The target is a DUF768 domain-containing protein from an unclassified Mesorhizobium.

Target sequence: MAKARTRDSISAFECDVIRQAFLRWVAEDNPPEEHRRPAVKHIVRIMSGNETIDPDMLDWIVRKEP

Starting antibody Fv, with each chain numbered sequentially: VH: EVQLVQSGAEVKKPGSSVKVSCKASGYSFSNSTISWVRQAPGQGLEWMGEIIPLFDKAYYAQKFQGRVTITADESTSTAYMELSSLRSEDTAVYYCARERLFAPTLELYWGQGTLVTVSS VL: NFMLTQPHSVSESPGKTVTISCTRSSGSIDSEFLQWYQQRPGSAPTTVIYRGNNRFSGVPDRFSGSIDSSSNSASLTISGLKTEDEADYYCQSFDVSISEAVFGGGTKLTVL

A model of the two together, with the target as the first chain:
């Protein structure tokens, strides 16, 4: 499993916390699959201040494996 | 469902501070972004800043940097906005607004507003 | 930093269609950060459109949002105008680079 590759304003700890919040959102609301990655990208863009987000970090956050 | 209830109107003197509260109910507080927006009489909406309670991380408009502090208390599901060194031009209605941490099912709800009058 | 420019006012007759524009001054308009709010006199704003073209809960189908990349603008379109649509309308976006929300100046809609 690759850790988050961006170092700007998203720490590995923050990345883990975003993932736990994401998993709770999925469990509570069961959002459509196609909305999941864009929603996480939205938050990471806000928190990092970066227009471009490391796709590996997004994939790690939204992955279905534990 | 989701409700944002703000503290009551305040009258303040120039040079003082005001702290407005915004209590959220009906939704997980930590899964939110709480924003503060003000509106001077007869004017448009002006964003002041926001907080993501999950990270206790606040972002401020450059105009207010150094004068505004936004905090959250997860145990009471309440966000706060404190504005210091008040001037007459700070007279406005102050709104909190809440959106879900994750879009695209984002739903933005507004509090009722808090009138802060800074009297000379 | 960018600005969002809206017309100061628009007016139209009941039953007709009005379009309110919101033009971004620099950088590309981004539907992921494009909202529309309605504010009736004496009331808090309420959300009408989020993320460019999604209607907020309870908003009638006659409200729609769109993005035009060629003019770098967003539009709020209200068809079948009713007198209760008379309100101020604000667009809002977000400047990711400085983590600041940006509001348009607002448009007063009059229904004659």

All structures and outcomes described here are computed predictions about the binding interface, not measurements.

The first mutant changes heavy-chain Leu101 to Gln in CDR-H3 and is predicted to impair binding. Leucine rests against target Ile43, whereas with glutamine the complex cannot be modelled reliably. A polar amide is probably a poor partner for this aliphatic surface.

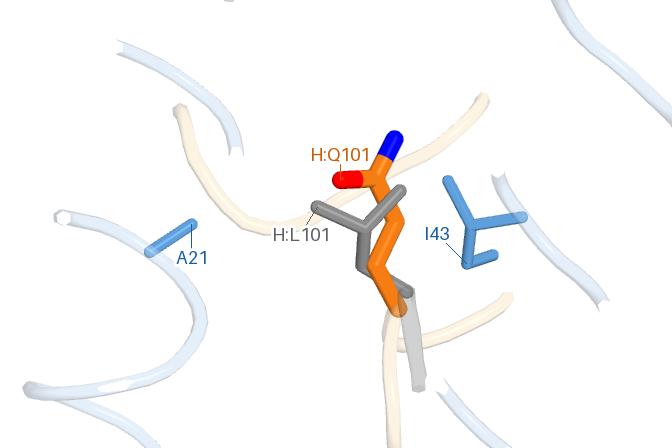
Heavy-chain Leu101 to Gln, with the old side chain in gray, the new one in orange, and target Ala21 and Ile43 in blue. Dashes in these pictures mark polar contacts in a single prediction; the discussion ignores those that don't recur across predictions.

Changing light-chain Asp30 to Asn in CDR-L1 is computed to be unfavorable. The aspartate forms a salt bridge with target Arg45, although it also lies near the like charge of target Glu51. Asparagine keeps the shape without the charge, and no dependable binding arrangement emerges. The attraction appears to be worth more than relief from the repulsion.

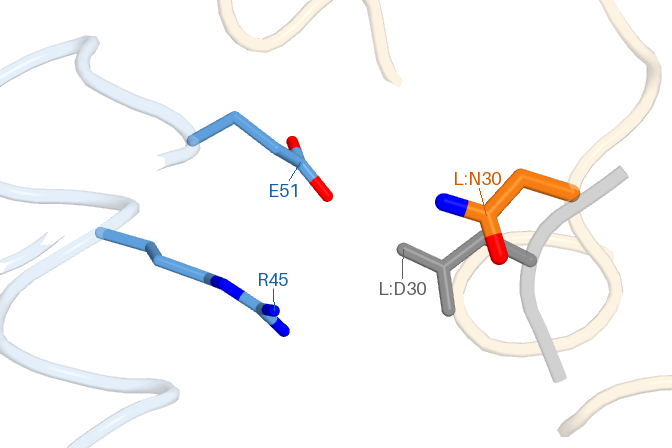
Light-chain Asp30 to Asn, beside target Arg45 and Glu51.

Heavy-chain Leu101 to Tyr, combined with light-chain Phe94 to Leu in CDR-L3, is predicted to diminish binding. The original residues meet target Ile43 and Ile46, respectively, on one helix, and the mutant's placement is uncertain. Enlarging one side chain while shrinking the other may spoil the fit, though neither edit can be blamed alone.

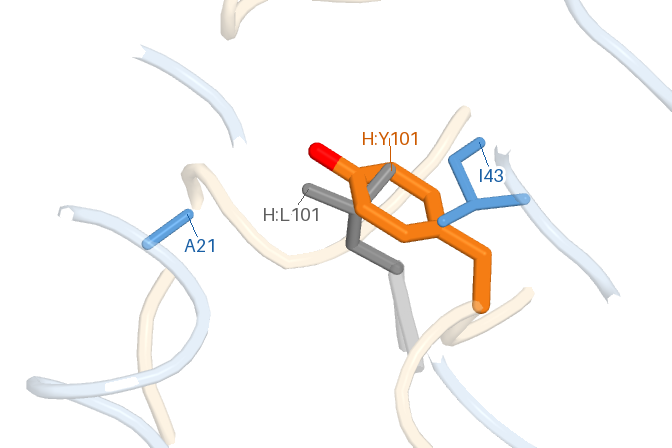
Heavy-chain Leu101 to Tyr, with target Ala21 and Ile43.

Together, heavy-chain Tyr59 to Trp in CDR-H2 and heavy-chain Phe102 to Tyr in CDR-H3 are predicted to be tolerated. Tyr59 only grazes target Ile46 and Met47, while tryptophan lies against target Arg7 and Met47. Phe102 occupies a hydrophobic pocket lined by target Ile18, Ala21, Phe22, Trp25, Ala39, Val40 and Ile43. Tyrosine fills the same site and hydrogen-bonds to the backbone of target Ile18, perhaps just repaying the cost of burying its hydroxyl. The starting design remains the running best.

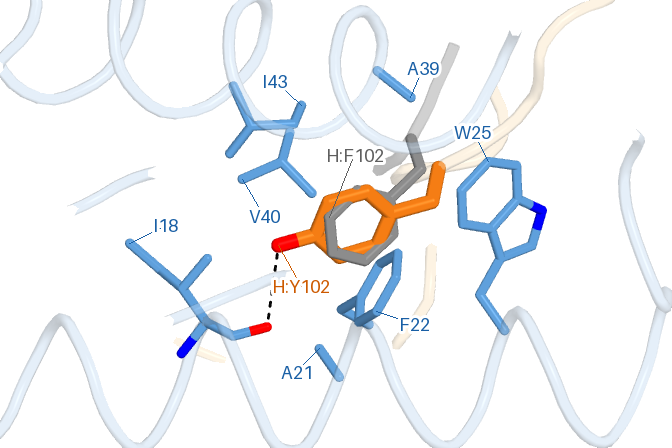
Heavy-chain Phe102 to Tyr, among target Ile18, Ala21, Phe22, Trp25, Ala39, Val40 and Ile43.

Heavy-chain Phe102 to Lys is predicted to be severely damaging. The ring that fills the pocket is gone, and the model no longer settles on a credible complex. Lysine probably fails both because it lacks a broad, flat surface and because burying a charge among nonpolar side chains is costly.

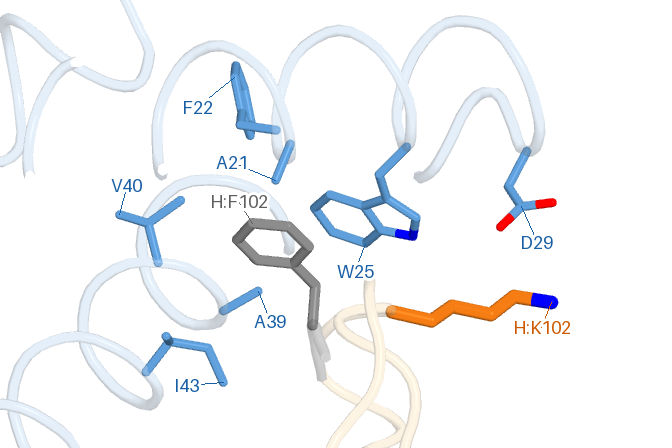
Heavy-chain Phe102 to Lys, with target residues including Phe22, Trp25, Asp29 and Ile43.

The next mutant pairs heavy-chain Asn31 to Tyr in CDR-H1 with heavy-chain Leu54 to Phe in CDR-H2, and predicted binding is essentially unchanged. Tyrosine turns glancing contact with target Ala21 and Arg24 into closer packing, while phenylalanine keeps leucine's contact with target Val17 and extends to Ala21. Elsewhere, heavy-chain Tyr59 reaches target Arg5, and heavy-chain Arg100 forms a salt bridge with target Glu28. The contacts do not explain the lack of benefit, and neither edit is kept.

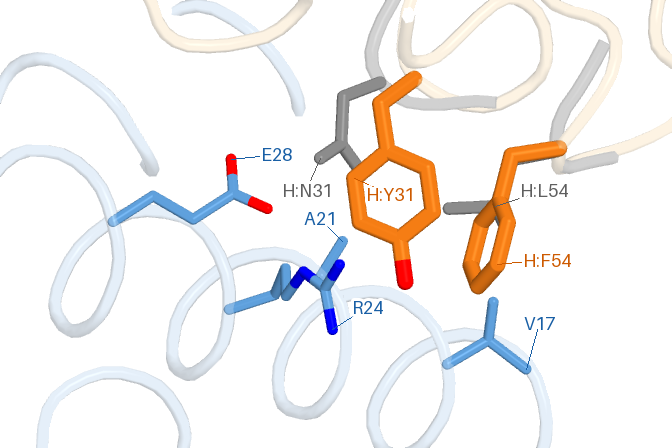
Heavy-chain Asn31 to Tyr and Leu54 to Phe, near target Val17, Ala21, Arg24 and Glu28.

In CDR-L3, light-chain Ser99 to Arg is predicted to improve binding. Serine hydrogen-bonds to the backbone of target Ile46. The longer arginine instead forms a salt bridge with target Asp8, hydrogen-bonds to the backbone of target Met47 and lies against target Gly49. Its reach and complementary charge seem to outweigh the packing lost between heavy-chain Ile52 and target Met47, and between heavy-chain Phe102 and target Ile18. This mutant becomes the running best.

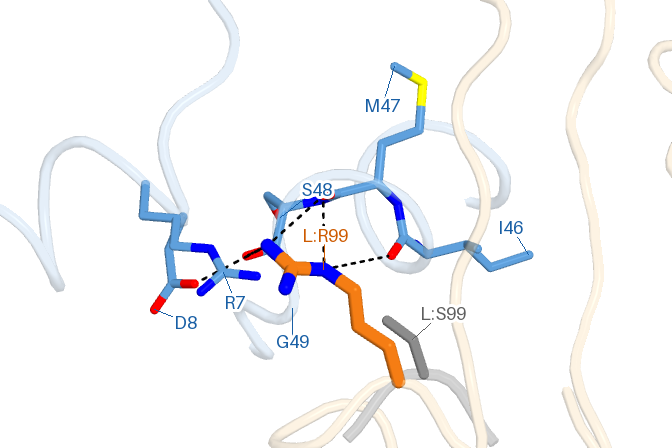
Light-chain Ser99 to Arg, with target Arg7, Asp8 and Ile46 through Gly49.

Heavy-chain Glu99 to Ser in CDR-H3 is computed to be neutral. Glutamate merely brushes target His42, and serine makes no persistent contact with the target, so there is probably little to lose. Although heavy-chain Phe102 regains contact with target Ile18, the edit is not carried forward.

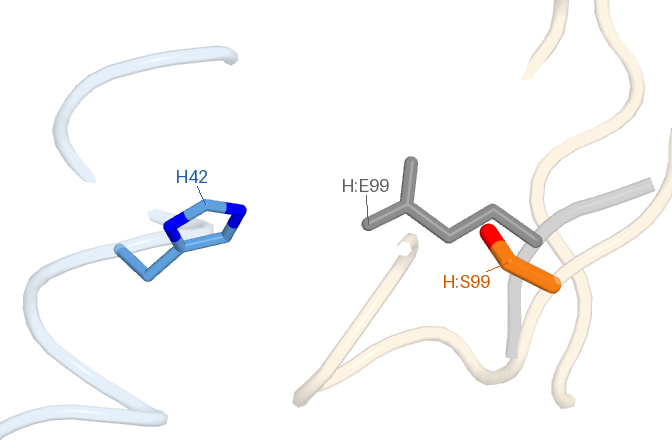
Heavy-chain Glu99 to Ser, near target His42.

Farther along CDR-H3, heavy-chain Pro104 to Thr is predicted to be advantageous. Proline sits against target Trp25 and His35, while threonine only skims these residues and target Pro31 and Pro32. The lighter contacts do not account for the gain, though removing proline's backbone constraint may let the loop settle more comfortably. Threonine joins light-chain Arg99 in the running best.

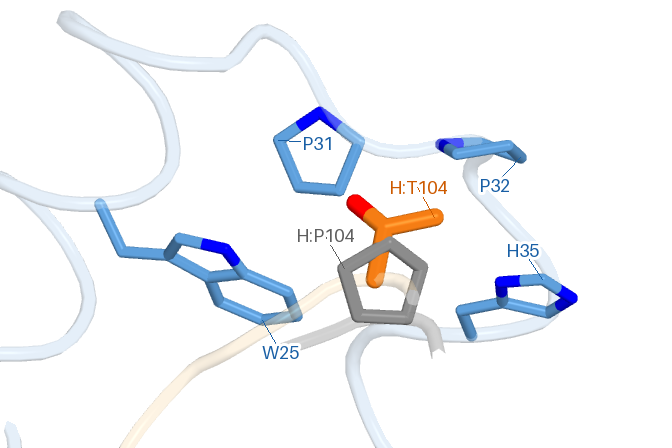
Heavy-chain Pro104 to Thr, beside target Trp25, Pro31, Pro32 and His35.

Combining heavy-chain Ala103 to Pro in CDR-H3 with light-chain Phe56 to Gln in CDR-L2 is predicted to boost binding greatly. Alanine lightly touches target Trp25, and proline adds only a similar brush with target Ala39. Light-chain position 56 has no lasting target contact in either form.

The main change is next to the proline, where heavy-chain Thr104 now hydrogen-bonds to target Trp25 and Asp29 and nestles against the latter. Meanwhile, heavy-chain Arg100 loses its salt bridge with target Asp29, and light-chain Glu32 loses its packing against target His42. Proline may hold the loop in a shape that presents the threonine hydroxyl, but no mutant separates the two edits. Both enter the running best.

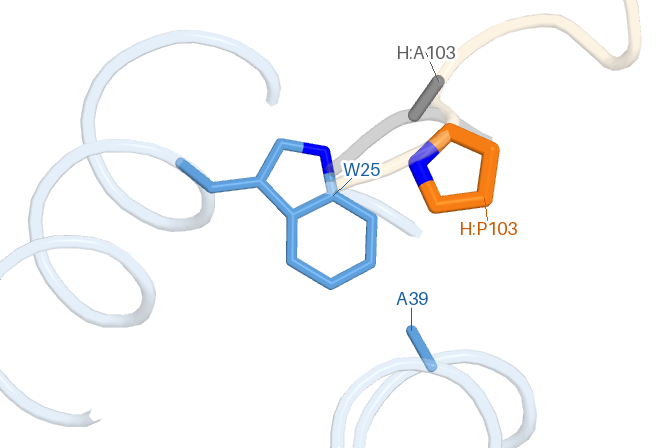
Heavy-chain Ala103 to Pro, with target Trp25 and Ala39.

Heavy-chain Phe55 to Leu in CDR-H2 is predicted to be tolerated. Phenylalanine covers target Glu14, Val17, Ile18 and Met47. Leucine retains all but Ile18, and neighboring heavy-chain Leu54 gains contact with target Ala21. This patch seems to accept hydrophobic bulk with or without a ring, and the running best keeps phenylalanine.

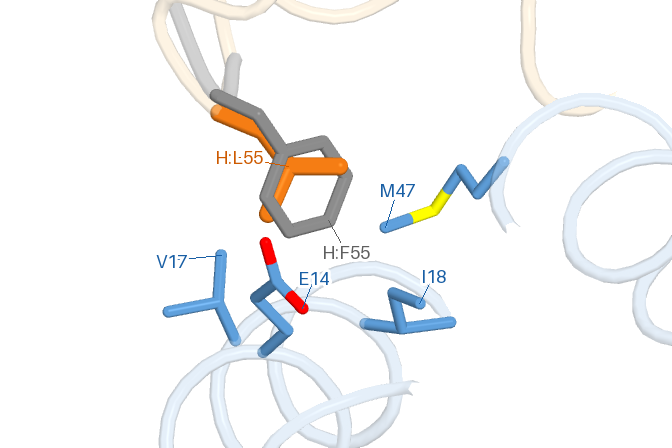
Heavy-chain Phe55 to Leu, among target Glu14, Val17, Ile18 and Met47.

With light-chain Phe33 to Asp in CDR-L1, binding is predicted to diminish sharply. The ring spans target His42, Arg45 and Ile46. Aspartate exchanges that packing for a salt bridge with target Arg45 and comes close to negatively charged target Glu51. Light-chain Asp30 is no longer near that glutamate, but light-chain Glu32 loses its hydrogen bond to target His42 and its own bridge to Arg45. The new ion pair thus appears only to replace an existing one, at the price of a broad nonpolar contact.

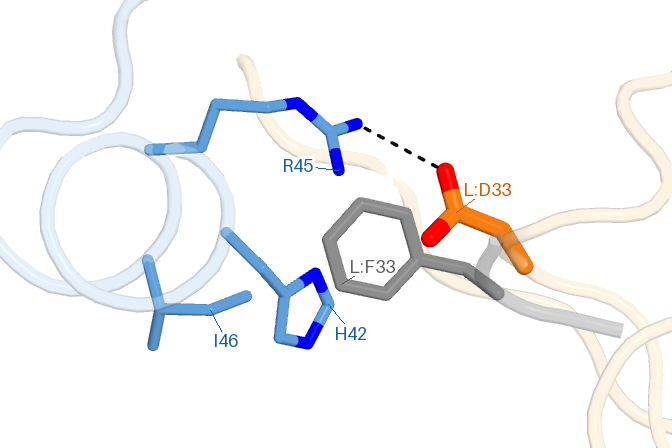
Light-chain Phe33 to Asp, beside target His42, Arg45 and Ile46.

A mutant carrying heavy-chain Tyr59 to Leu and heavy-chain Thr104 to Glu is computed to be strongly unfavorable. Position 59 stays marginal, still grazing target Ile46 but no longer Met47. Glutamate lies against target Pro31 and gives up threonine's hydrogen bonds to target Trp25 and Asp29, while heavy-chain Phe55 loses contact with target Glu14. Replacing a hydrogen-bond donor with a negative charge near an aspartate is a plausible cause, although the leucine may contribute.

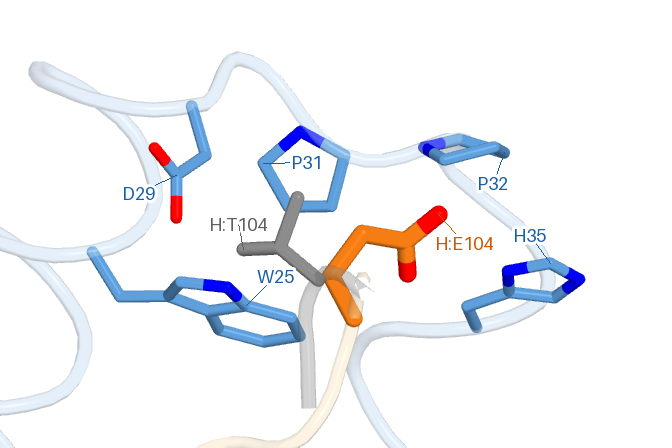
Heavy-chain Thr104 to Glu, with target Trp25, Asp29, Pro31, Pro32 and His35.

Changing heavy-chain Glu50 to Ile in CDR-H2 leaves predicted binding about the same. Glutamate scarcely reaches target Ile46, and isoleucine finds no consistent partner on the target. The position appears to contribute little directly, and the running best stands.

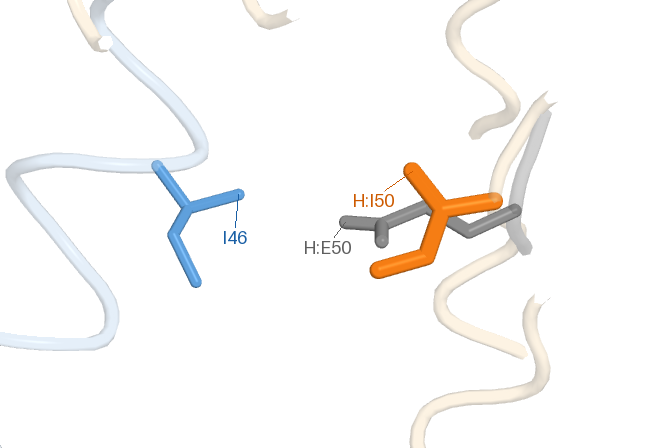
Heavy-chain Glu50 to Ile, near target Ile46.

Heavy-chain Leu54 to Glu is predicted to impair binding severely. Nonpolar contact with target Val17 gives way to a salt bridge with target Arg24, and heavy-chain Arg100 recovers its bridge to target Asp29. However, heavy-chain Phe55 parts from target Glu14, and light-chain Glu32 loses its polar links to target His42 and Arg45. Since phenylalanine is accepted here in a paired mutant, a hydrophobic side chain probably helps seat the antibody in a way that the new ion pairs cannot.

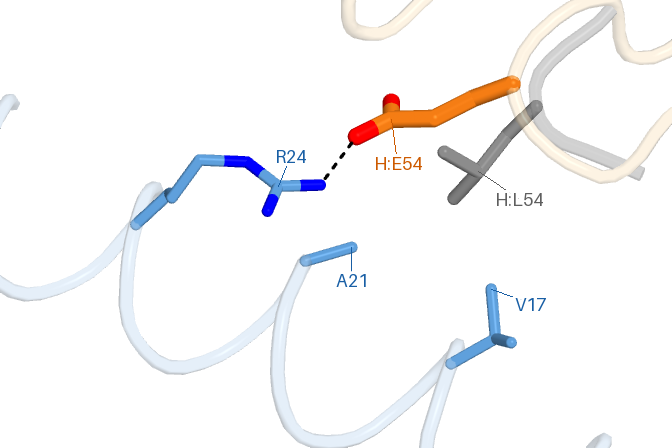
Heavy-chain Leu54 to Glu, with target Val17, Ala21 and Arg24.

The overall best design carries heavy-chain Ala103 to Pro and Pro104 to Thr, together with light-chain Phe56 to Gln and Ser99 to Arg. It is predicted to bind far better than the starting design, and its interface is modelled with confidence.

Final sequence: VH: EVQLVQSGAEVKKPGSSVKVSCKASGYSFSNSTISWVRQAPGQGLEWMGEIIPLFDKAYYAQKFQGRVTITADESTSTAYMELSSLRSEDTAVYYCARERLFPTTLELYWGQGTLVTVSS VL: NFMLTQPHSVSESPGKTVTISCTRSSGSIDSEFLQWYQQRPGSAPTTVIYRGNNRQSGVPDRFSGSIDSSSNSASLTISGLKTEDEADYYCQSFDVSIREAVFGGGTKLTVL

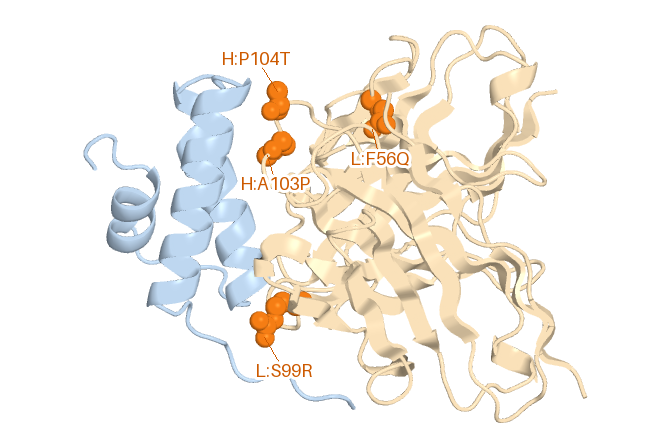
The whole final complex, with the target in pale blue, the antibody in pale orange and the side chains that differ from the start as orange spheres.

For this target, the predictions favor a hydrophobic center laid against its helices. Heavy-chain position 102 suits an aromatic ring in the pocket around target Phe22, Trp25 and Ile43, with heavy-chain Leu101 alongside. Heavy-chain positions 54 and 55 suit nonpolar side chains over target Val17 and Met47, while light-chain Phe33 and Phe94 cover target Ile46.

Around that center, the favored design has well-placed polar partners. Light-chain Asp30 and Glu32 pair with target Arg45, and light-chain Arg99 reaches target Asp8. Heavy-chain Thr104, preceded by proline, hydrogen-bonds to target Trp25 and Asp29. The model also pairs heavy-chain Lys57 with target Glu14 and light-chain Glu100 with target Arg5, though no edit tests these. The predictions disfavor polar or charged replacements at the hydrophobic contacts, even when a salt bridge results, as well as removing the charge of light-chain Asp30 and, less certainly, placing an acid at heavy-chain position 104.